Designing a minibinder against a Paracoccaceae lipoprotein

The target is a lipoprotein from the bacterial family Paracoccaceae, and the sequence used may be just one domain of it. The site spans two helices, where aliphatic side chains lie among charged ones, and a loop near the N terminus.

The target sequence: MPRNITLALLPVLALAACGTPQEQCISRNTSEYRVVSNLLAEVEGNLARGYAWEEREVTRTEWDDCRAVVRNRKGEPVMVSRPCLRNVADTQRYRVPIDPAAEARKRDNLIARRAALAPTANAAIAACKTAYPETKK

The starting binder, 72 residues long: SEEALEEAIDETLEDEEVKKLFKENGIEVTEEVKEFLKELGKNYDLENPQMRGLFILVFLKMMKERIKEKSQ

This is the structural model for those sequences.
């Protein structure tokens, strides 16, 4: 790993579209605020629907066209196709029940936490702008 | 009170349900993770079970975000 990170990383960061140093600073320093905001949106959606979503890995059986080499009456190899069952990995979303009273308490706690985080997030943004000013605009 | 926060974090991490959640999410408790938890936990009332649950949920989501960013 190169010790001079600034020289080696600048082209990679620009090519990856990871954002300016200011944007990266803001992203790192607003993580909790963004996470809490996203959780609140999820919980509000759960309350509106009356259920939550979960994902699971499942094995799904599919019909496929399997090829095999068999020998005909003369002993000659021939390719045959026949239906077969194959197991494939998949991801399934499914509804899960919620306790509406518990979910509403979670919503209220997230609202309060987001409100408490807002001044800190705003201060972090201002500090990032001071530390990494955009000189070229 | 920083000592009290560290003890609350250690107690939370010894909870079997929390250990299960960390295992399911591929998170190992390193000194770096402990320092992150201490900084995050300064703003949560960890004696309140509802807030303790929220604290862990927020932490797991923040760690998933960090892991995803490193993979990109």
């Amino acid at each position: 790993m190169p010790r001079n990170i600034t020289l080696a990383l600048l082209p990679v960061l620009a090519l990856a579209a990871c954002g300016t140093p200011q944007e990266q600073c803001i992203s790192r320093n607003t993580s909790e605020y963004r996470v809490v905001s996203n959780l609140l949106a999820e919980v509000e959606g759960n309350l509106a629907r009356g259920y939550a979503w979960e994902e699971r890995e499942v094995t799904r059986t599919e019909w496929d066209d399997c090829r095999a080499v068999v020998r005909n009456r003369k002993g000659e190899p021939v390719m045959v196709s026949r239906p077969c069952l194959r197991n494939v990995a998949d991801t399934q979303r499914y509804r899960v029940p919620i306790d509406p009273a518990a979910e509403a308490r979670k919503r209220d706690n997230l609202i309060a936490r987001r409100a408490a985080l807002a001044p800190t997030a705003n201060a972090a943004i201002a500090a990032c702008k001071t530390a990494y000013p955009e000189t070229k605009k | 009170s920083e000592e009290a926060l560290e003890e609350a974090i250690d107690e939370t991490l010894e909870d079997e349900e929390v250990k299960k959640l960390f295992k399911e999410n591929g998170i190992e408790v390193t000194e770096e993770v402990k320092e992150f938890l201490k900084e995050l936990g300064k703003n949560y009332d960890l004696e309140n079970p509802q807030m303790r649950g929220l604290f862990i949920l927020v932490f797991l989501k923040m760690m998933k975000e960090r892991i995803k960013e490193k993979s990109q």

All structures and effects on binding described here are computed, and none has been measured. Each candidate is made from the parent sequence, meaning the best design so far, and compared with it. Swaps are always in the binder.

The first candidate carries Tyr44Ala and Lys61Ile. Tyr44, in a loop, lies against target Glu32 and Arg113 and hydrogen bonds to the glutamate, while Lys61, on helix 4, rests on target Val35 and Leu39. Predicted affinity is far lower, and the candidate is dropped. No reliable bound arrangement emerges, though removing the ring plausibly leaves a gap between the partners.

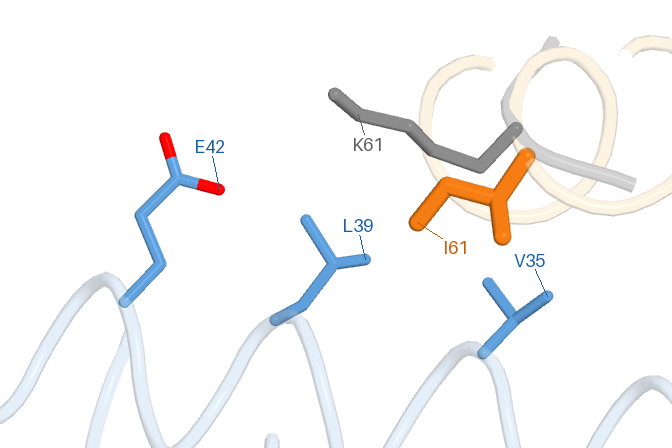
Lys61Ile is overlaid on the parent's pose, with the old side chain gray, the new one orange and target Val35, Leu39 and Glu42 blue. Each close-up shows one of several predicted models, with close polar atoms joined by dashes; the description keeps to bonds found in a majority of the models.

Leu54Ile and Met62Asn both fall on helix 4. Leu54 touches target Asn109 and Leu110, and Met62 lies across target Ser31, Glu32 and Val35. This is a much poorer predicted binder, with no dependable placement on the target. Branching near the backbone at 54 could spoil the fit, as could a short polar amide in place of methionine.

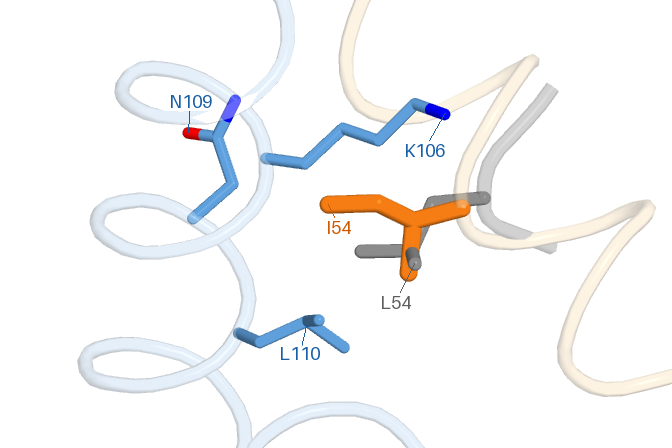
Leu54Ile is shown with target Lys106, Asn109 and Leu110.

Next, Leu40Asn changes a helix 3 residue that leans on target Glu32, and Leu54Phe enlarges the side chain facing target Asn109 and Leu110. The modelled interaction gets much weaker. Asn40 hardly reaches the glutamate, and Phe54 meets target Lys106 and Leu110. The binder shifts, gaining hydrogen bonds to target Asn109 and Arg113 but losing helix 4 contacts with target Ser31, Val36 and Leu39. The added bonds apparently cannot make up for the lost packing.

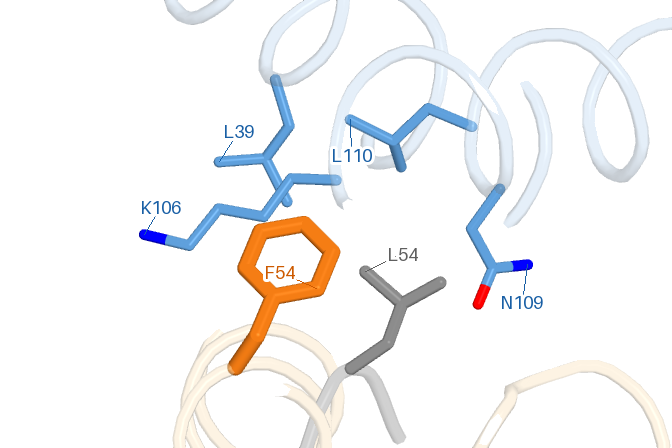
Leu54Phe appears among target Leu39, Lys106, Asn109 and Leu110.

Leu54Tyr and Lys61Trp put aromatic rings where the leucine meets target Asn109 and Leu110 and the lysine meets target Val35 and Leu39. Together they are predicted to weaken binding greatly. The binder's position becomes uncertain, perhaps because two bulky rings hold helix 4 off the surface.

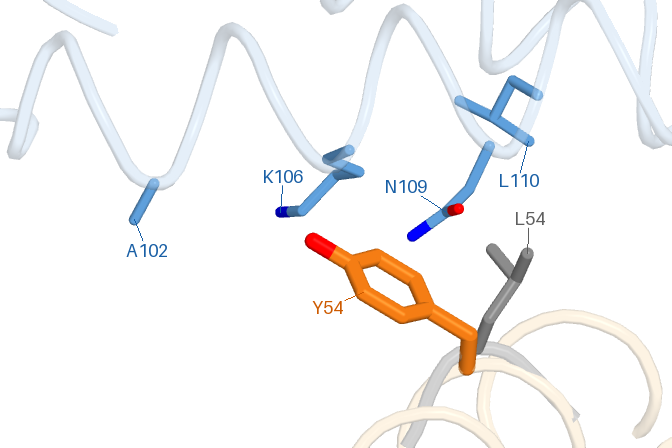
Leu54Tyr is overlaid on the parent's pose beside target Ala102, Lys106, Asn109 and Leu110.

Thr12Val comes with Asn43Thr. Thr12, on helix 1, has no lasting contact with the target, whereas Asn43, on helix 3, touches target Arg113 and hydrogen bonds to it through the backbone. Predicted affinity is higher, and both swaps enter the parent sequence. In a shifted pose, Thr43 keeps the backbone bond and adds a side-chain bond to Arg113, and binder Tyr44 also bonds to that arginine. Val12 stays out of the interface, so better engagement of Arg113 is the likelier explanation, although neither swap is tested alone.

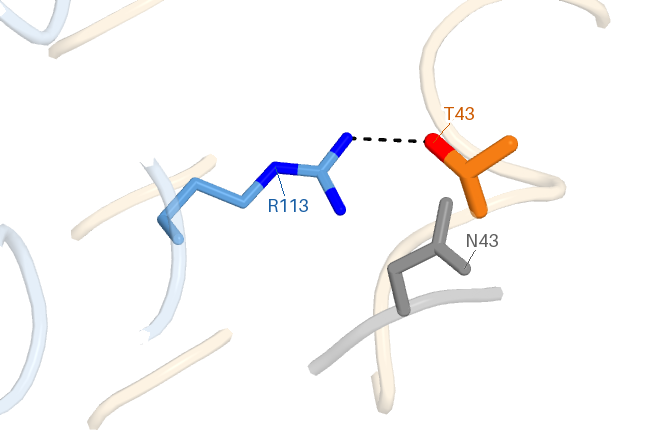
Asn43Thr is shown next to target Arg113.

Tyr44Val removes the ring now bonded to target Glu32 and Arg113, and Arg66Met replaces a helix 4 residue that only grazes target Leu10 and Val12. The result is a far poorer predicted binder whose pose cannot be trusted. Valine, like alanine, lacks both the reach and the hydroxyl of tyrosine, which makes position 44 the main suspect.

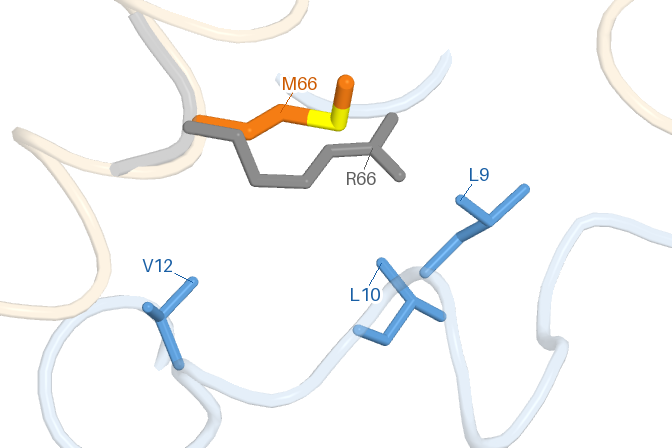
Arg66Met is overlaid on the parent's pose near target Leu9, Leu10 and Val12.

Val58Ile and Lys61Pro lie about a turn apart on helix 4. Val58 brushes target Glu32, Val35, Val36 and Leu39, and Lys61 covers Val35 and Leu39. Predicted affinity is much lower, and no convincing complex forms. Proline has no backbone NH to continue the helix's hydrogen bonding, so it probably distorts the binding face.

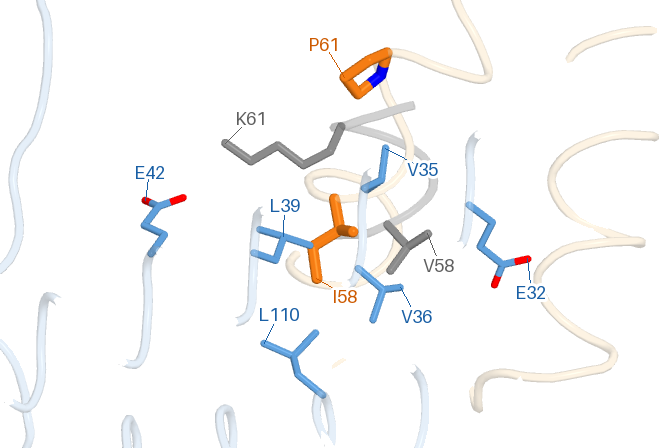
Val58Ile and Lys61Pro are overlaid on the parent's pose with target Glu32, Val35, Val36 and Leu39.

Glu32Asp shortens the binder's own Glu32, a helix 3 residue touching target Ala8, while Leu57Asp replaces a helix 4 contact with target Leu39. Predicted affinity is about the same, and the parent sequence stays. Asp32 has no persistent partner, but Asp57 forms a salt bridge with target Lys106, which may offset the lost hydrophobic contact.

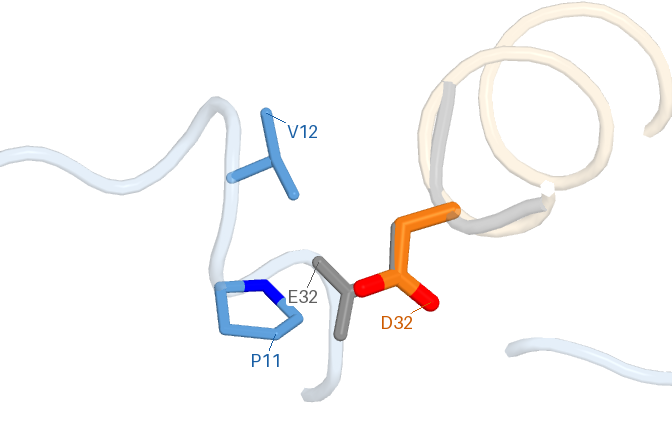
Binder Glu32Asp is shown near target Pro11 and Val12, with the parent overlaid on the new pose.

Leu40Gln alters the residue against target Glu32, and Lys70Arg alters one late in helix 4 that just reaches target Leu15. The modelled interaction is essentially as strong as before, and neither swap is kept. Gln40 still lies against the glutamate, and Arg70 meets target Leu13. As the pose shifts, binder Tyr44 loses its hydrogen bond to target Arg113, suggesting that this bond is dispensable.

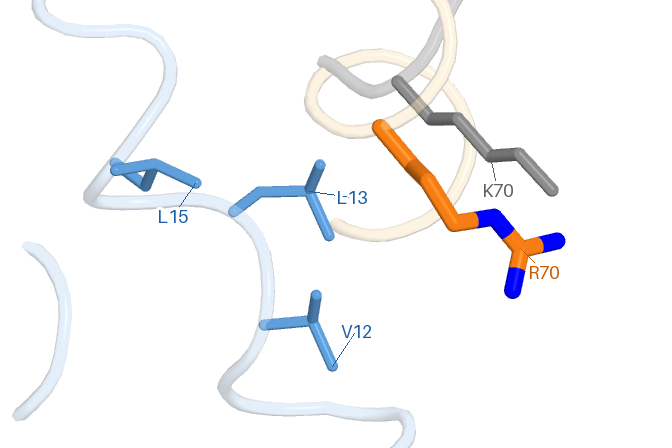
Lys70Arg appears with target Val12, Leu13 and Leu15.

Leu54Asp and Glu69Asp change helix 4 where Leu54 contacts target Asn109 and Leu110 and Glu69 contacts target Leu15. The pair is predicted to weaken binding sharply. The binder moves, Asp54 only skims target Lys106 and Asn109, and Asp69 has no stable contact. A short carboxylate is costly to bury and is probably a poor partner for Leu110.

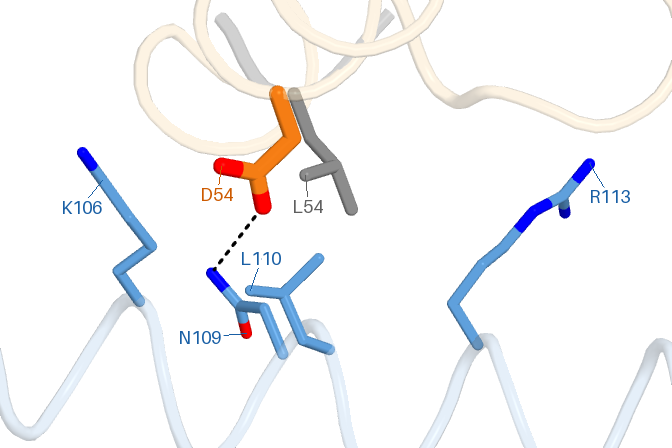
Leu54Asp is shown among target Lys106, Asn109, Leu110 and Arg113.

Tyr44Phe deletes the hydroxyl from the residue bonded to target Glu32 and Arg113, and Leu54Ile reshapes the contact with target Asn109 and Leu110. Predicted affinity is lower. Both new residues keep their packing partners, and in the shifted pose binder Met51 and Leu57 reach target Arg113 and Lys106, respectively. The hydrogen bonds from position 44 are gone, however, which may explain the decline, though isoleucine could contribute.

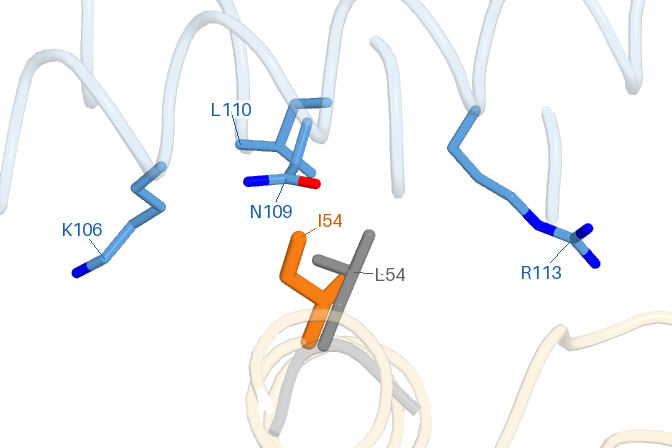
Leu54Ile is drawn with target Lys106, Asn109, Leu110 and Arg113.

Leu57Ile and Lys70Val replace the leucine on target Leu39 and the lysine at the edge of target Leu15. This is a comparable predicted binder and is not carried forward. Ile57 holds the same contact, Val70 touches target Val12, and the bond from binder Tyr44 to target Arg113 again disappears without evident cost. Position 57 seems fairly permissive.

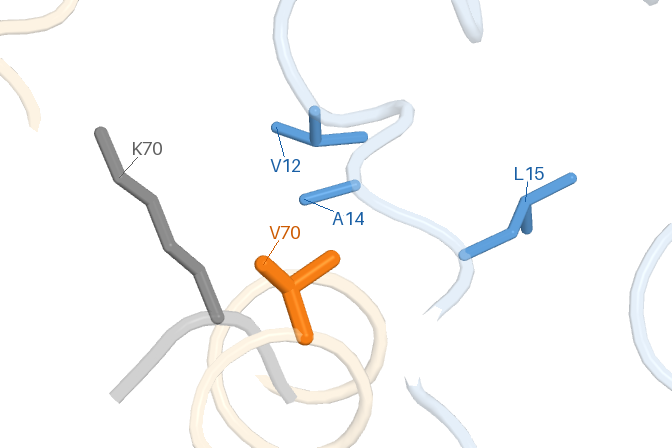
Lys70Val appears beside target Val12, Ala14 and Leu15.

Lys61Met is paired with Glu65Ile. Lys61 spans target Val35 and Leu39, and Glu65, a turn further along, makes a hydrogen bond to target Ser31 and a salt bridge to Arg34. The modelled interaction gets far weaker. In the altered pose Met61 retains only Val35, which Ile65 scarcely reaches. Isoleucine can replace neither polar interaction, and that is a likely part of the loss.

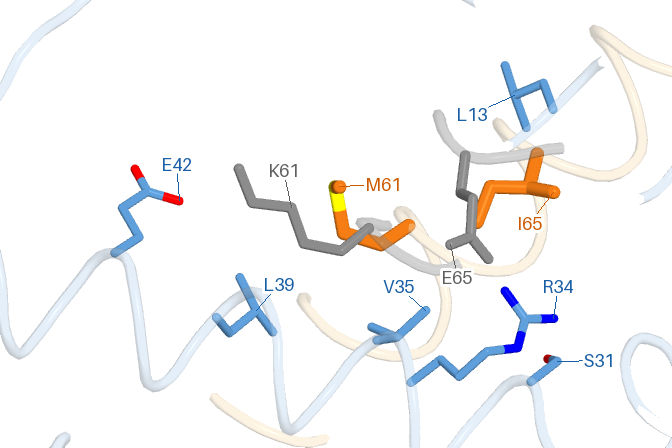
Lys61Met and Glu65Ile are shown with target Ser31, Arg34, Val35 and Leu39.

Phe36His and Arg66Phe both face the target's N-terminal loop, where Phe36 of helix 3 rests on Leu9 and Arg66 lightly touches Leu10 and Val12. Predicted affinity hardly changes, so the parent sequence stands. The pose shifts and neither new residue holds a contact, implying that these loop interactions contribute little.

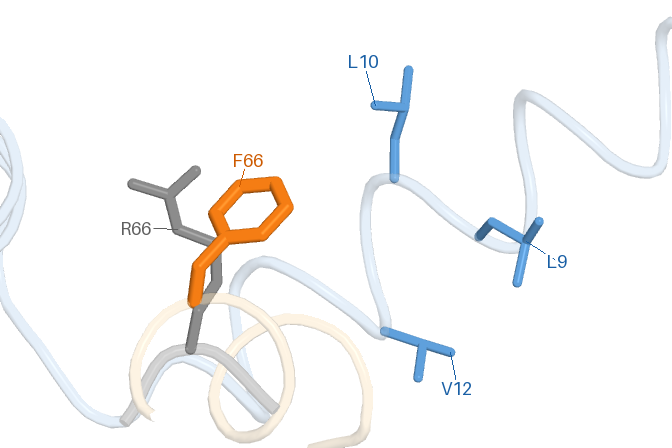
Arg66Phe is drawn near target Leu9, Leu10 and Val12.

Tyr44Leu puts an aliphatic side chain at the contact with target Glu32 and Arg113, and Gln72Glu changes the binder's C-terminal residue, which has no regular partner. The candidate is a much poorer predicted binder and has no well-defined pose. Hydrophobic bulk alone appears insufficient at 44.

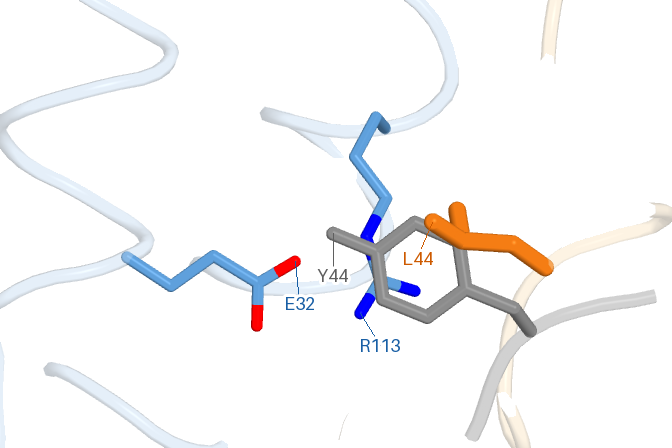
Tyr44Leu is shown with target Glu32 and Arg113.

Tyr44Lys brings a positive charge to those same two target residues, while Glu69Val replaces the glutamate lying on target Leu15. Binding is predicted to weaken greatly, and the complex cannot be modelled with confidence. Lysine could in principle pair with target Glu32, but it offers no flat ring and may be repelled by Arg113.

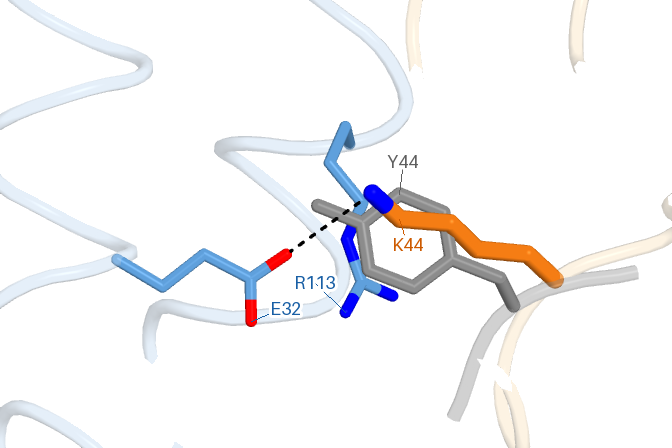
Tyr44Lys appears beside target Glu32 and Arg113.

Glu32Trp enlarges the binder residue on target Ala8, and Met62Asn shortens the one across target Ser31, Glu32 and Val35. Predicted affinity is far lower, with the binding geometry unresolved. Both candidates containing Asn62 behave this way, which points toward a need for the methionine's packing, although each has a second swap.

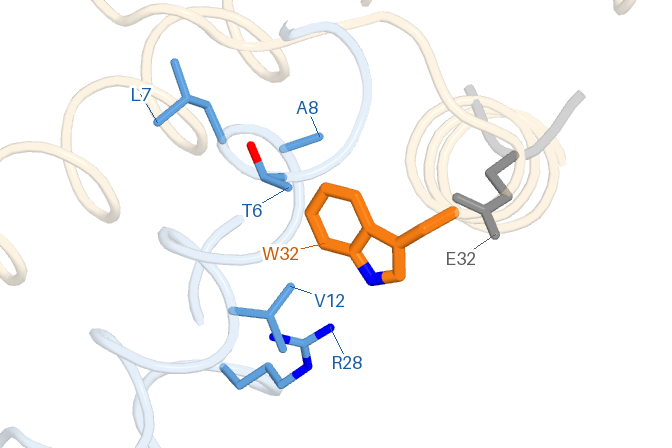
Binder Glu32Trp is shown with target Thr6, Leu7, Ala8, Val12 and Arg28.

Gln50Asp and Lys70Ala sit at opposite ends of helix 4. Gln50 touches target Arg105 and hydrogen bonds to Asn109, while Lys70 has only a glancing contact with target Leu15. The modelled interaction gets stronger, and both swaps join the parent sequence. The pose adjusts, with Asp50 forming a salt bridge to Arg105 and Ala70 making no sustained contact. The new charge pair is the likely reason, though removing the lysine may also help.

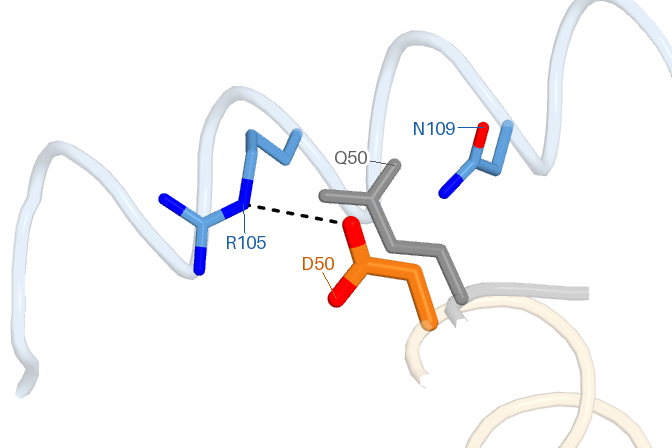
Gln50Asp is drawn with target Arg105 and Asn109.

Leu40Lys and Lys61Gln change the leucine against target Glu32 and the lysine over target Val35 and Leu39. Predicted affinity is much the same, and neither is adopted. The binder shifts, Lys40 keeps the contact with target Glu32 and adds a salt bridge, and binder Val58 also meets that glutamate; the contacts do not explain why this brings no gain. Gln61 retains both hydrophobic partners, suggesting that fit matters more than charge there.

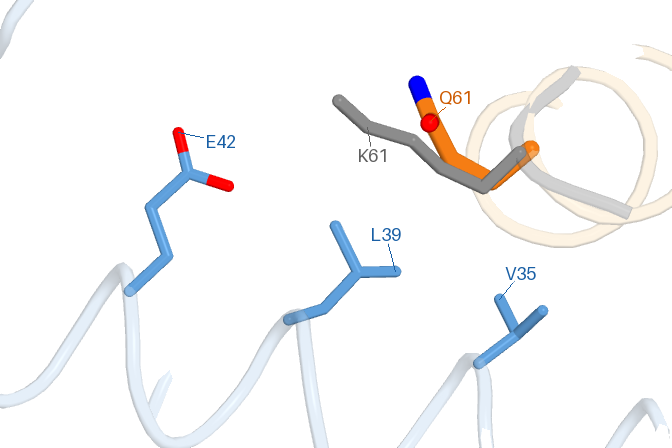
Lys61Gln appears with target Val35, Leu39 and Glu42.

The best design overall carries Thr12Val, Asn43Thr, Gln50Asp and Lys70Ala. It is a better predicted binder than the start, and its interface is modelled with confidence.

Its sequence: SEEALEEAIDEVLEDEEVKKLFKENGIEVTEEVKEFLKELGKTYDLENPDMRGLFILVFLKMMKERIKEASQ

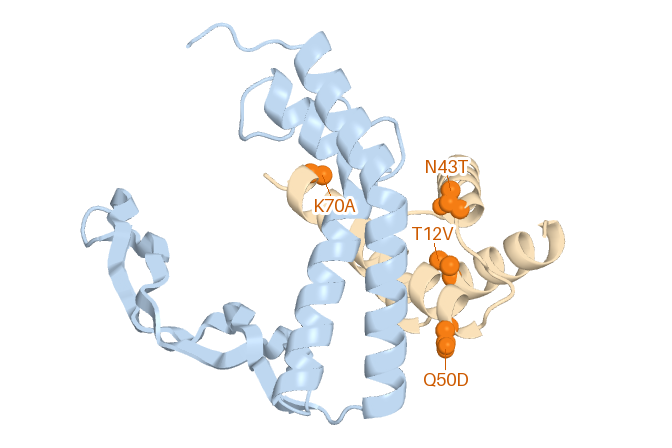
The whole final complex has the target in pale blue, the binder in pale orange and the side chains that differ from the start as orange spheres.

For this target, the predictions favor a helix with moderately sized side chains along its middle and polar partners toward its ends. Binder Leu54 covers target Asn109 and Leu110, Met62 lies across target Ser31, Glu32 and Val35, and lysine or glutamine at 61 spans target Val35 and Leu39. Acidic residues at 50 and 65 pair with target Arg105 and Arg34. Beside the helix, Thr43 hydrogen bonds to target Arg113, and Tyr44 supplies a ring against that arginine and a hydroxyl for target Glu32. Binder positions 36, 57 and 70 appear more forgiving, and 40 accepts glutamine or lysine.

Because the swaps come in pairs, preferences at single positions remain inferences. With that caution, the predictions argue against replacing Tyr44, putting a ring or an aspartate at 54, placing proline within helix 4, shortening Met62 to asparagine, or trading the carboxylate at 65 for a hydrophobic side chain.